# An antibody Fv against a DUF222 domain-containing protein

The binder covered a mostly helical surface bordered by loops, including the target's N-terminus. The target was a DUF222 domain-containing protein from Mycolicibacterium fluoranthenivorans, possibly a single domain of it.

Target sequence: MGPPSETELAWAIVEHATTHLTFRKRSEICMHIGAGDARLAIEIVLKSYVAAQRVLPGYLAAGAHAWIACYSGNVDEPRIRRLIHDATSTPATSEEH

Starting Fv: VH: EVQLQQSGAELVKPGASVKLSCTASGFNITYYFMHWVKQRPEKGLEWIGRIFPGNGDTKYDPKFQDKATITADTSSNTAYLQLSSLTSEDTAVYYCAGGGYRPIGYWGQGTTLTVSS VL: DIQMTQSPASLSASVGETVTITCRASGNIYNHLAWYQQKQGKSPQLLVYNAKNLQDGVPSRFSGSGSGTQYSLKINSLQPEDFGSYYCQHDDPNYYTFGGGTKLEIK

Folding the sequences together gives this model.
Amino acid sequence: MGPPSETELAWAIVEHATTHLTFRKRSEICMHIGAGDARLAIEIVLKSYVAAQRVLPGYLAAGAHAWIACYSGNVDEPRIRRLIHDATSTPATSEEH
Amino acid sequence: EVQLQQSGAELVKPGASVKLSCTASGFNITYYFMHWVKQRPEKGLEWIGRIFPGNGDTKYDPKFQDKATITADTSSNTAYLQLSSLTSEDTAVYYCAGGGYRPIGYWGQGTTLTVSS
Amino acid sequence: DIQMTQSPASLSASVGETVTITCRASGNIYNHLAWYQQKQGKSPQLLVYNAKNLQDGVPSRFSGSGSGTQYSLKINSLQPEDFGSYYCQHDDPNYYTFGGGTKLEIK
Repeated sequence: MGPPSETELAWAIVEHATTHLTFRKRSEICMHIGAGDARLAIEIVLKSYVAAQRVLPGYLAAGAHAWIACYSGNVDEPRIRRLIHDATSTPATSEEH
Repeated sequence: EVQLQQSGAELVKPGASVKLSCTASGFNITYYFMHWVKQRPEKGLEWIGRIFPGNGDTKYDPKFQDKATITADTSSNTAYLQLSSLTSEDTAVYYCAGGGYRPIGYWGQGTTLTVSS
Repeated sequence: DIQMTQSPASLSASVGETVTITCRASGNIYNHLAWYQQKQGKSPQLLVYNAKNLQDGVPSRFSGSGSGTQYSLKINSLQPEDFGSYYCQHDDPNYYTFGGGTKLEIK
């Protein structure tokens, strides 16, 4: 078994995010997945976690880490890894140093 | 078909160190969180920590920060738990477990560690 | 760090009964909760994830519920194979806290 596909990860995260997304935002993300822009959909939904001060559950965090492993050496990798870090870090347990 | 095979039982003296292993078959640990869990006799489960072998990222319960070191070797598809400065409180069964983005809980069979003088 | 308080610590019930096990988090965990079953002498097995999602192969007599800080596992019509220990766990990527466990025994 290898990493999840972008499409598989996108659907799994959107399904989990239903509790903090508006219908309009969810429809936008689903449209991107349907149009083949699963990477953009993942970025949008991860930003929604950060904006809502929520973190991914452990099983989806594992999926996000596996997914971004495919971007080693990519110029966008540092930005995407920071986004994953922010969506997996609890605001209350993060130290403001 | 998917299996986590853990190393055999260990009997060690207080003050020593031990390194337990967990070898996966049927999946590549590079893409999974690999966890270690402690269970003392007649006690509950205690999460020790996890590693993402793909980048080496580790997290630990603070209780185990100075006791445990989790490593992985992706070429042998094996995760490791090293426990240092052993005491009788470290006598337990230790489980490895794998977690992916679909929560397919793969658990090893457990390794019994006995710390006795 | 989130603490998980599980109750009861032990429970006796007969085959055919319905039981409920509860888990309380010290703060909102946003349904990031898993339930595990551990039979005597065996490794734990995942039953429920994301508070309410039944893992594949788990009988429908198991159900998870709750939100915020209060969560429950309900087992309808207990079968002989359901006796053992049950654990909740906060499924957080940085700190995977287990509850103290519930031992379910045959009456």

Every structure and outcome here was computed, so statements about binding are predictions, not measurements. Numbering runs sequentially along each chain, without an antibody numbering scheme. Binder residues are marked VH or VL, and unmarked residues belong to the target. Each design was made from the working design, the best one so far.

## VH against the target helices

Introducing VH Y101Q + VL D92P brought a steep decline in predicted binding. VH Y101, in CDR-H3, had rested on P4, E8, L9 and A12, while VL D92 only grazed V55 and G58. The variant could not be placed reliably on the target. Losing the ring or constraining CDR-L3 with proline could each have been responsible.

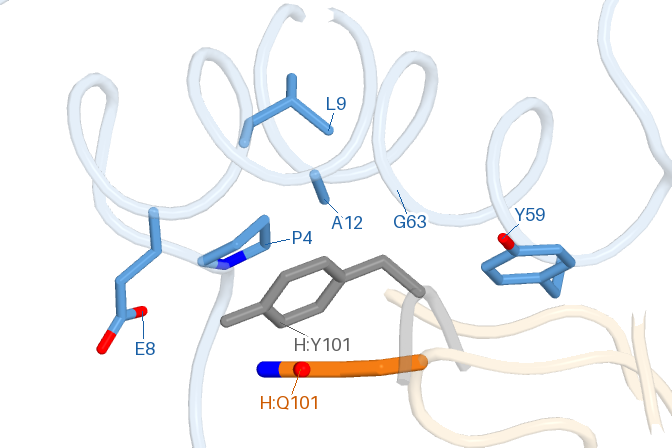
VH Y101Q, laid onto the earlier pose near P4, E8, L9 and A12, with the old side chain gray, the new one orange and target residues blue. These views use one predicted model apiece and draw its polar contacts as dashes; the text counts only contacts that most of the models share.

According to the prediction, VH F33M bound worse than the working design. The CDR-H1 phenylalanine had covered A61, A62 and H65, whereas methionine reached only A62. A broad ring probably suited this alanine-rich helix better than a flexible chain.

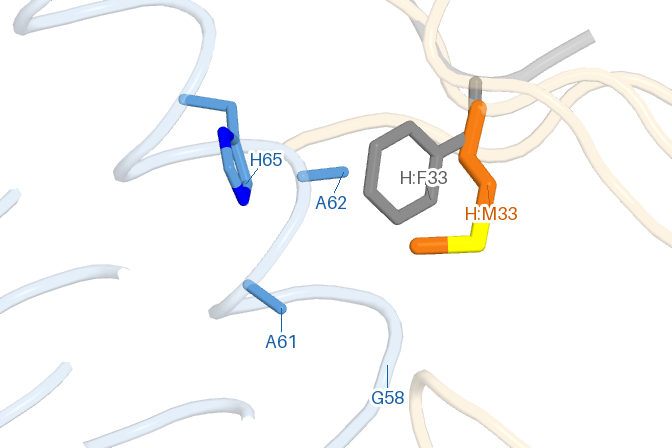
VH F33M beside A61, A62 and H65.

Predicted binding for VH Y101W was higher than for the working design. Tryptophan kept P4 and E8 and exchanged L9 and A12 for G63, where the absence of a side chain plausibly left room for a larger ring. VH Y31 also gained C70, and VH I104 gained M1. This became the working design.

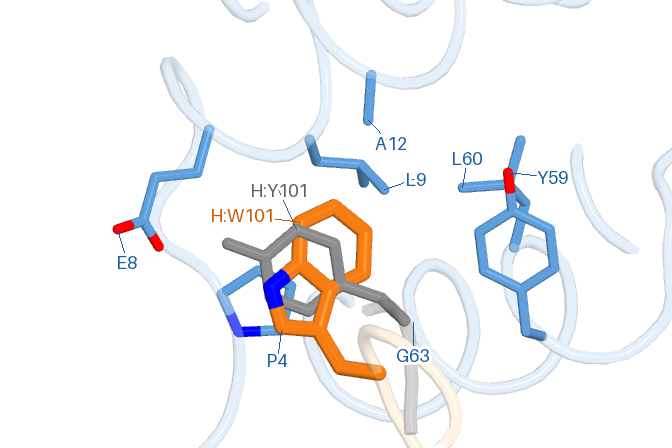
VH Y101W among P4, E8, L9, A12 and G63.

## VL and the surface around G58

With VH N55D + VL Y96I came a large drop in predicted binding. VH N55 had brushed H65 and VL Y96 had lain against G58, but neither replacement held a steady contact. The new VH contacts with C70 and M1 also disappeared. The two mutations' effects could not be separated.

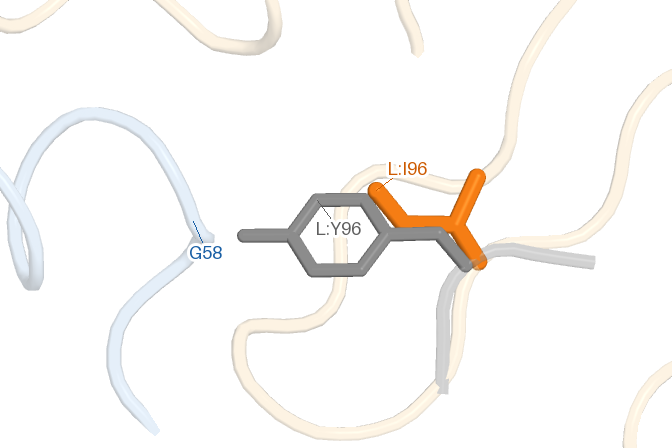
VL Y96I near G58.

The VL N50M + D92S variant was predicted to bind far worse than the working design. Methionine added H16 and P57 to the asparagine's contact with Y59, and serine only skimmed G58. VH Y31 lost A69 and VH I104 lost M1, but the contacts did not readily explain so large a fall.

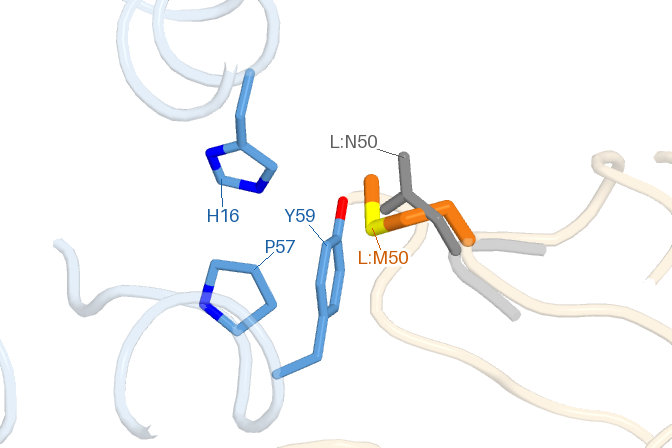
VL N50M beside H16, P57 and Y59.

Computed binding for VH G99T + VL H32E came out above the working design's. In CDR-L1, glutamate gave up the histidine's hydrogen bond to H16, still lay against H16 and P57, and formed a salt bridge with R54. VH T99, like the glycine, hardly reached A62, and VL Y96 lost G58. The charge pair was the likelier benefit, though it was not tested alone. Both mutations were carried forward.

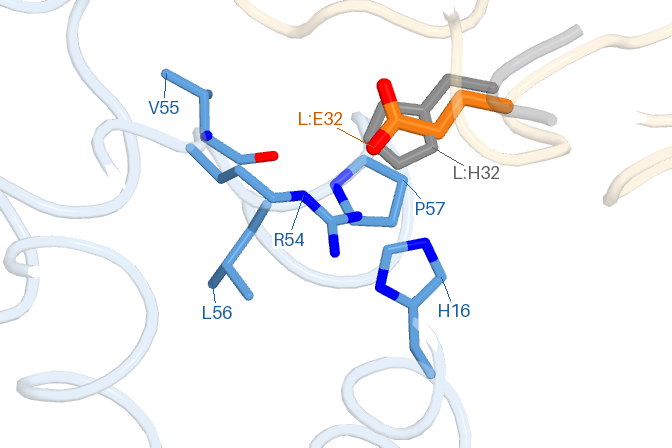
VL H32E with H16, R54 and P57.

## CDR-H1 and CDR-H3 near the target's N-terminus

Introducing VH Y32M + G100V lowered predicted binding. Methionine lost the tyrosine's hydrogen bond to the M1 backbone, and valine grazed M1 where glycine had grazed Y59 and A62. VH F27 gained M1 and G2, but a salt bridge between VH R102 and E8 was lost. The new packing apparently did not compensate.

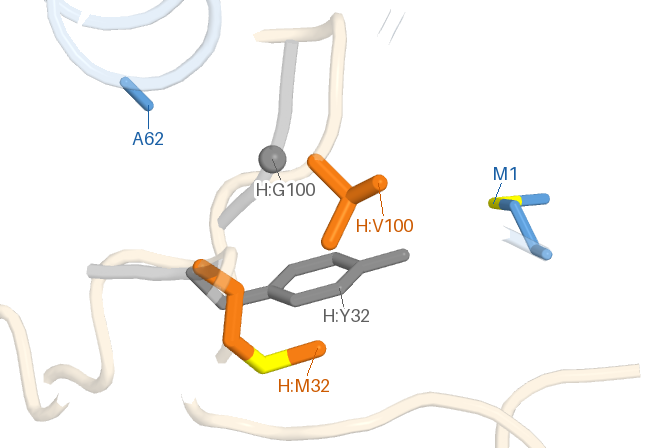
VH G100V and VH Y32M near M1 and A62.

In the prediction, VH W101D + VL Y30N bound less well than the working design. Aspartate abandoned P4, E8 and G63 and put a negative charge near acidic E8. Asparagine only brushed R54, on which the tyrosine had rested. The salt bridges to E8 and R54 both vanished, and either lost ring could have contributed.

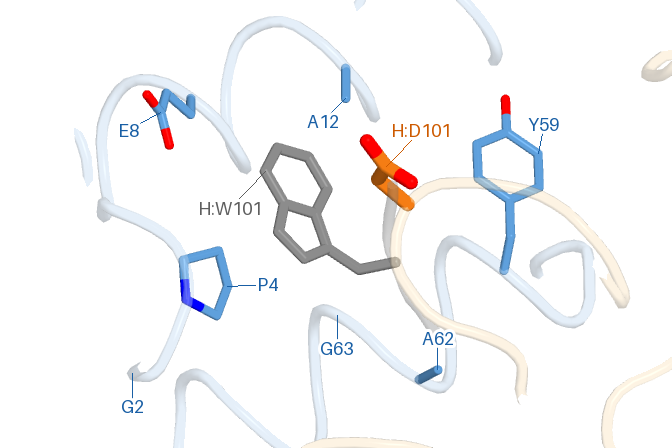
VH W101D near P4, E8, Y59 and G63.

Predicted binding for VH Y31N + W101Y fell far below the working design's. VH Y31 had spanned P3, A66 and C70, but asparagine kept only A66. VH Y101 touched P4 and A12 and hydrogen-bonded to the E8 backbone, without reaching G63. The reversion undid an earlier gain, and the smaller VH N31 probably added to the cost.

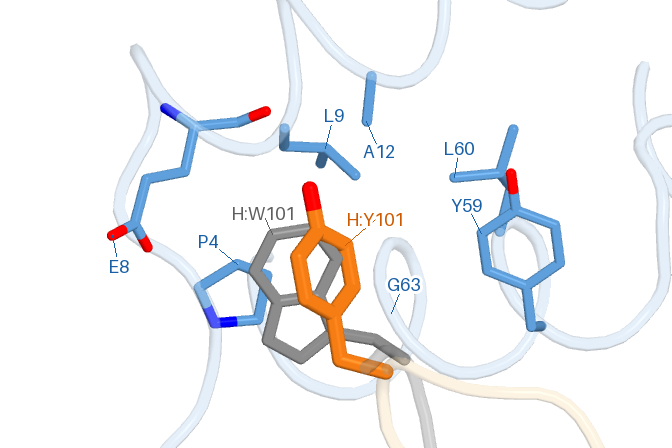
VH W101Y among P4, E8, A12 and G63.

Introducing VH F33A + I104R sharply reduced predicted binding. Alanine left A61 and H65 and scarcely met A62. Arginine grazed Y59 where isoleucine had grazed M1, and VH P103 lost its hold on Y59. The result agreed with a need for the ring at VH 33, although the arginine may also have hurt.

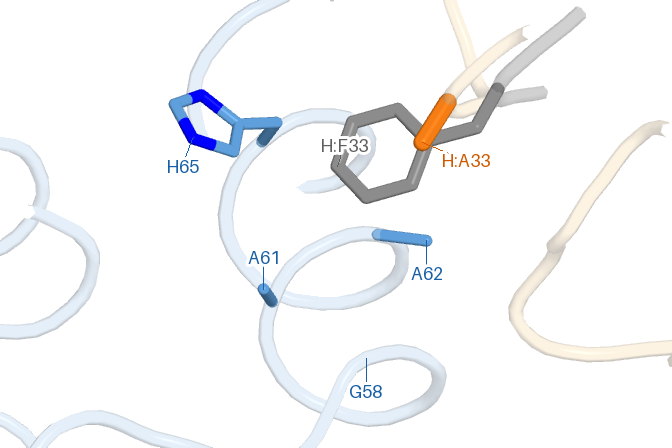
VH F33A beside A61, A62 and H65.

## Around CDR-H3, CDR-L2 and CDR-L3

The VH G105S + VL Q55A variant was predicted to bind better than the working design. Neither position held a steady target contact before or after. Elsewhere, VH R102 gained M1, VL D91 gained P57 and VL Y96 regained G58. The effect was presumably indirect, perhaps through loop shape or the pairing of VH with VL. Both mutations joined the working design.

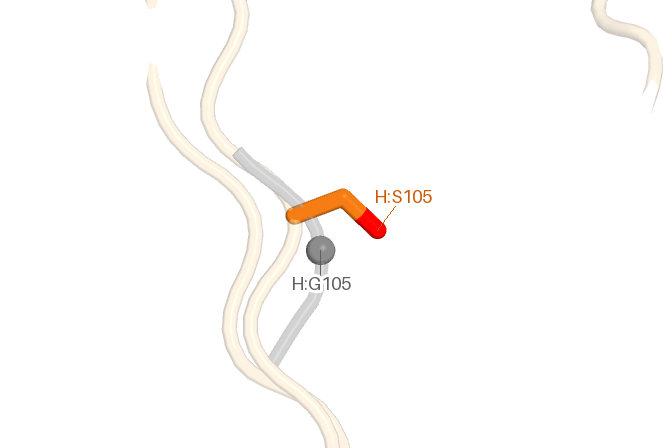
VH G105S, with no target residue close enough to be drawn.

Modelled binding for VL Y49I + D91E was lower than for the working design. Isoleucine still met Y59, as the framework tyrosine had. VL D91 had nestled against P57 and G58 and hydrogen-bonded to the backbone of G58 and Y59, but glutamate kept only the bond between its own backbone and G58. Its extra methylene probably spoiled the fit, though the lost ring could also have mattered.

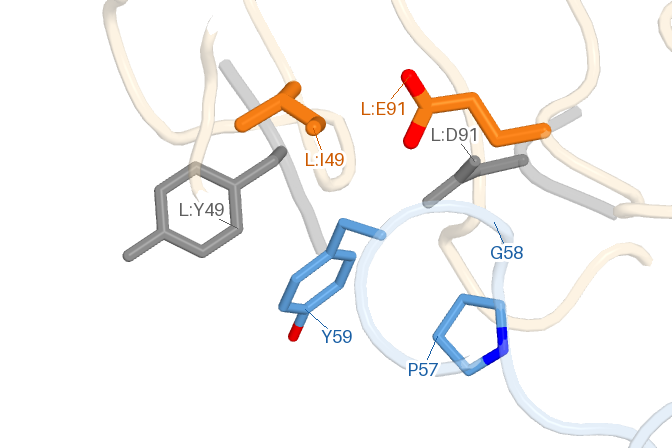
VL D91E and VL Y49I beside P57, G58 and Y59.

## The CDR-H3 tip and the VL rim

With VH W101R came a steep fall in predicted binding. Tryptophan had covered P4, E8, A12 and G63. Arginine kept P4, formed a salt bridge with E8 and hydrogen-bonded to the backbone of G2 and P3, yet left A12 and G63. VH contacts with M1, H65 and C70 were also lost. Polar bonds seemed a poor substitute for a broad ring here.

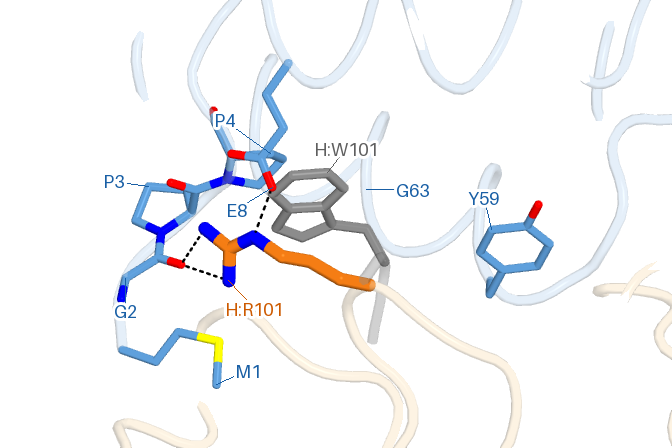
VH W101R with G2, P3, P4, E8 and G63.

According to the prediction, VH W101Y + VL Y30G bound worse than the working design. Tyrosine kept P4 and G63 and hydrogen-bonded to E8, but lost A12. Glycine replaced ring packing on R54 with a backbone hydrogen bond, and the VL E32 salt bridge disappeared. The VL tyrosine may have helped hold R54 in place, although the loss of tryptophan could alone explain the decline.

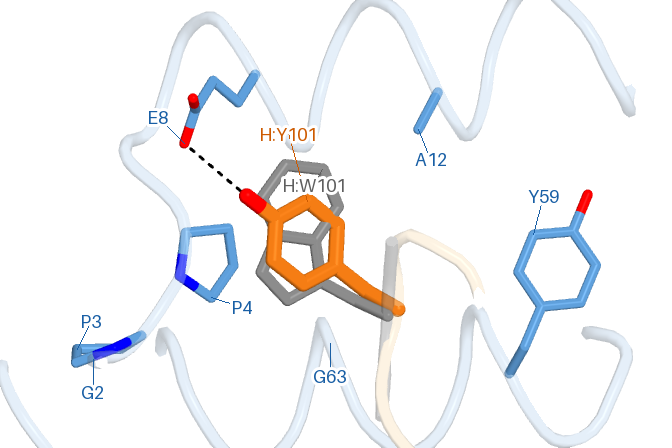
VH W101Y near P4, E8, A12 and G63.

Predicted binding for VH R102F + VL N94T was far below the working design's. VH R102 had lain against M1, and VL N94 had touched S89 and hydrogen-bonded to the T88 backbone. The variant had no trustworthy pose, so new contacts could not be read and neither mutation could be singled out.

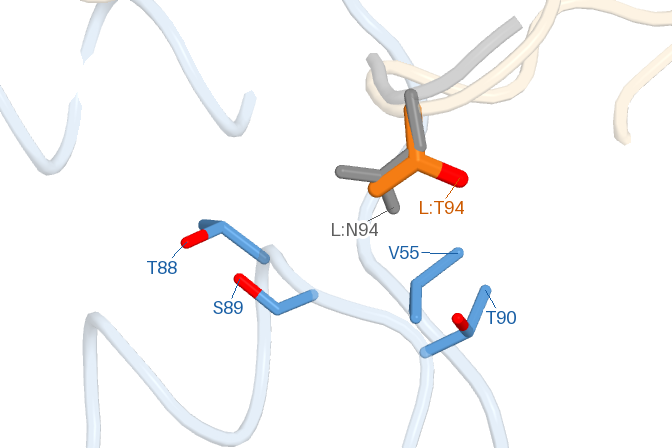
VL N94T near T88, S89 and T90.

## What the target wants from a binder

The best design carried VH G99T + Y101W + G105S and VL H32E + Q55A. It was predicted to bind far better than the starting Fv, with a confidently modelled interface.

Final Fv: VH: EVQLQQSGAELVKPGASVKLSCTASGFNITYYFMHWVKQRPEKGLEWIGRIFPGNGDTKYDPKFQDKATITADTSSNTAYLQLSSLTSEDTAVYYCAGTGWRPISYWGQGTTLTVSS VL: DIQMTQSPASLSASVGETVTITCRASGNIYNELAWYQQKQGKSPQLLVYNAKNLADGVPSRFSGSGSGTQYSLKINSLQPEDFGSYYCQHDDPNYYTFGGGTKLEIK

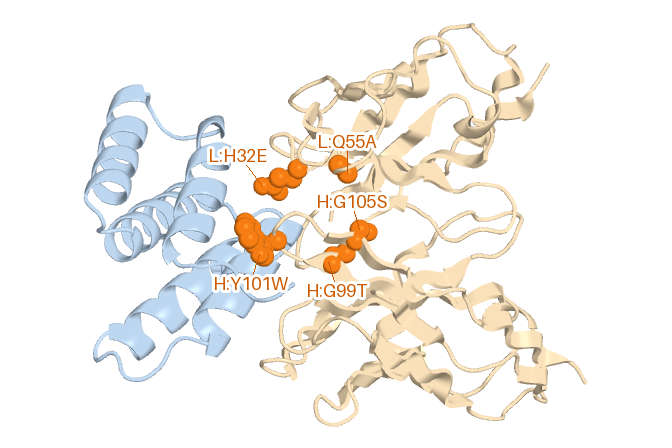
The final complex, with the target pale blue, the binder pale orange and side chains that differ from the start as orange spheres.

The predictions favored broad aromatic side chains over the target's small helical residues. Single mutations supported tryptophan at VH 101, against P4, E8, A12 and G63, and phenylalanine at VH 33, against A61, A62 and H65. VH F52 also covered this surface but was never varied.

Paired mutations gave less certain support to VH Y31 over P3, A66 and C70, to VL Y30 and acidic VL E32 beside R54, and to the short VL D91 against the G58 and Y59 backbone. They also favored keeping VH Y32 and VH R102 near M1, and VL N94 near T88. Away from the target, VH S105 and VL A55 were favored together.

The predictions argued against replacing the interface rings with small, flexible or charged side chains, and against lengthening VL D91, even when a variant offered new hydrogen bonds or a salt bridge.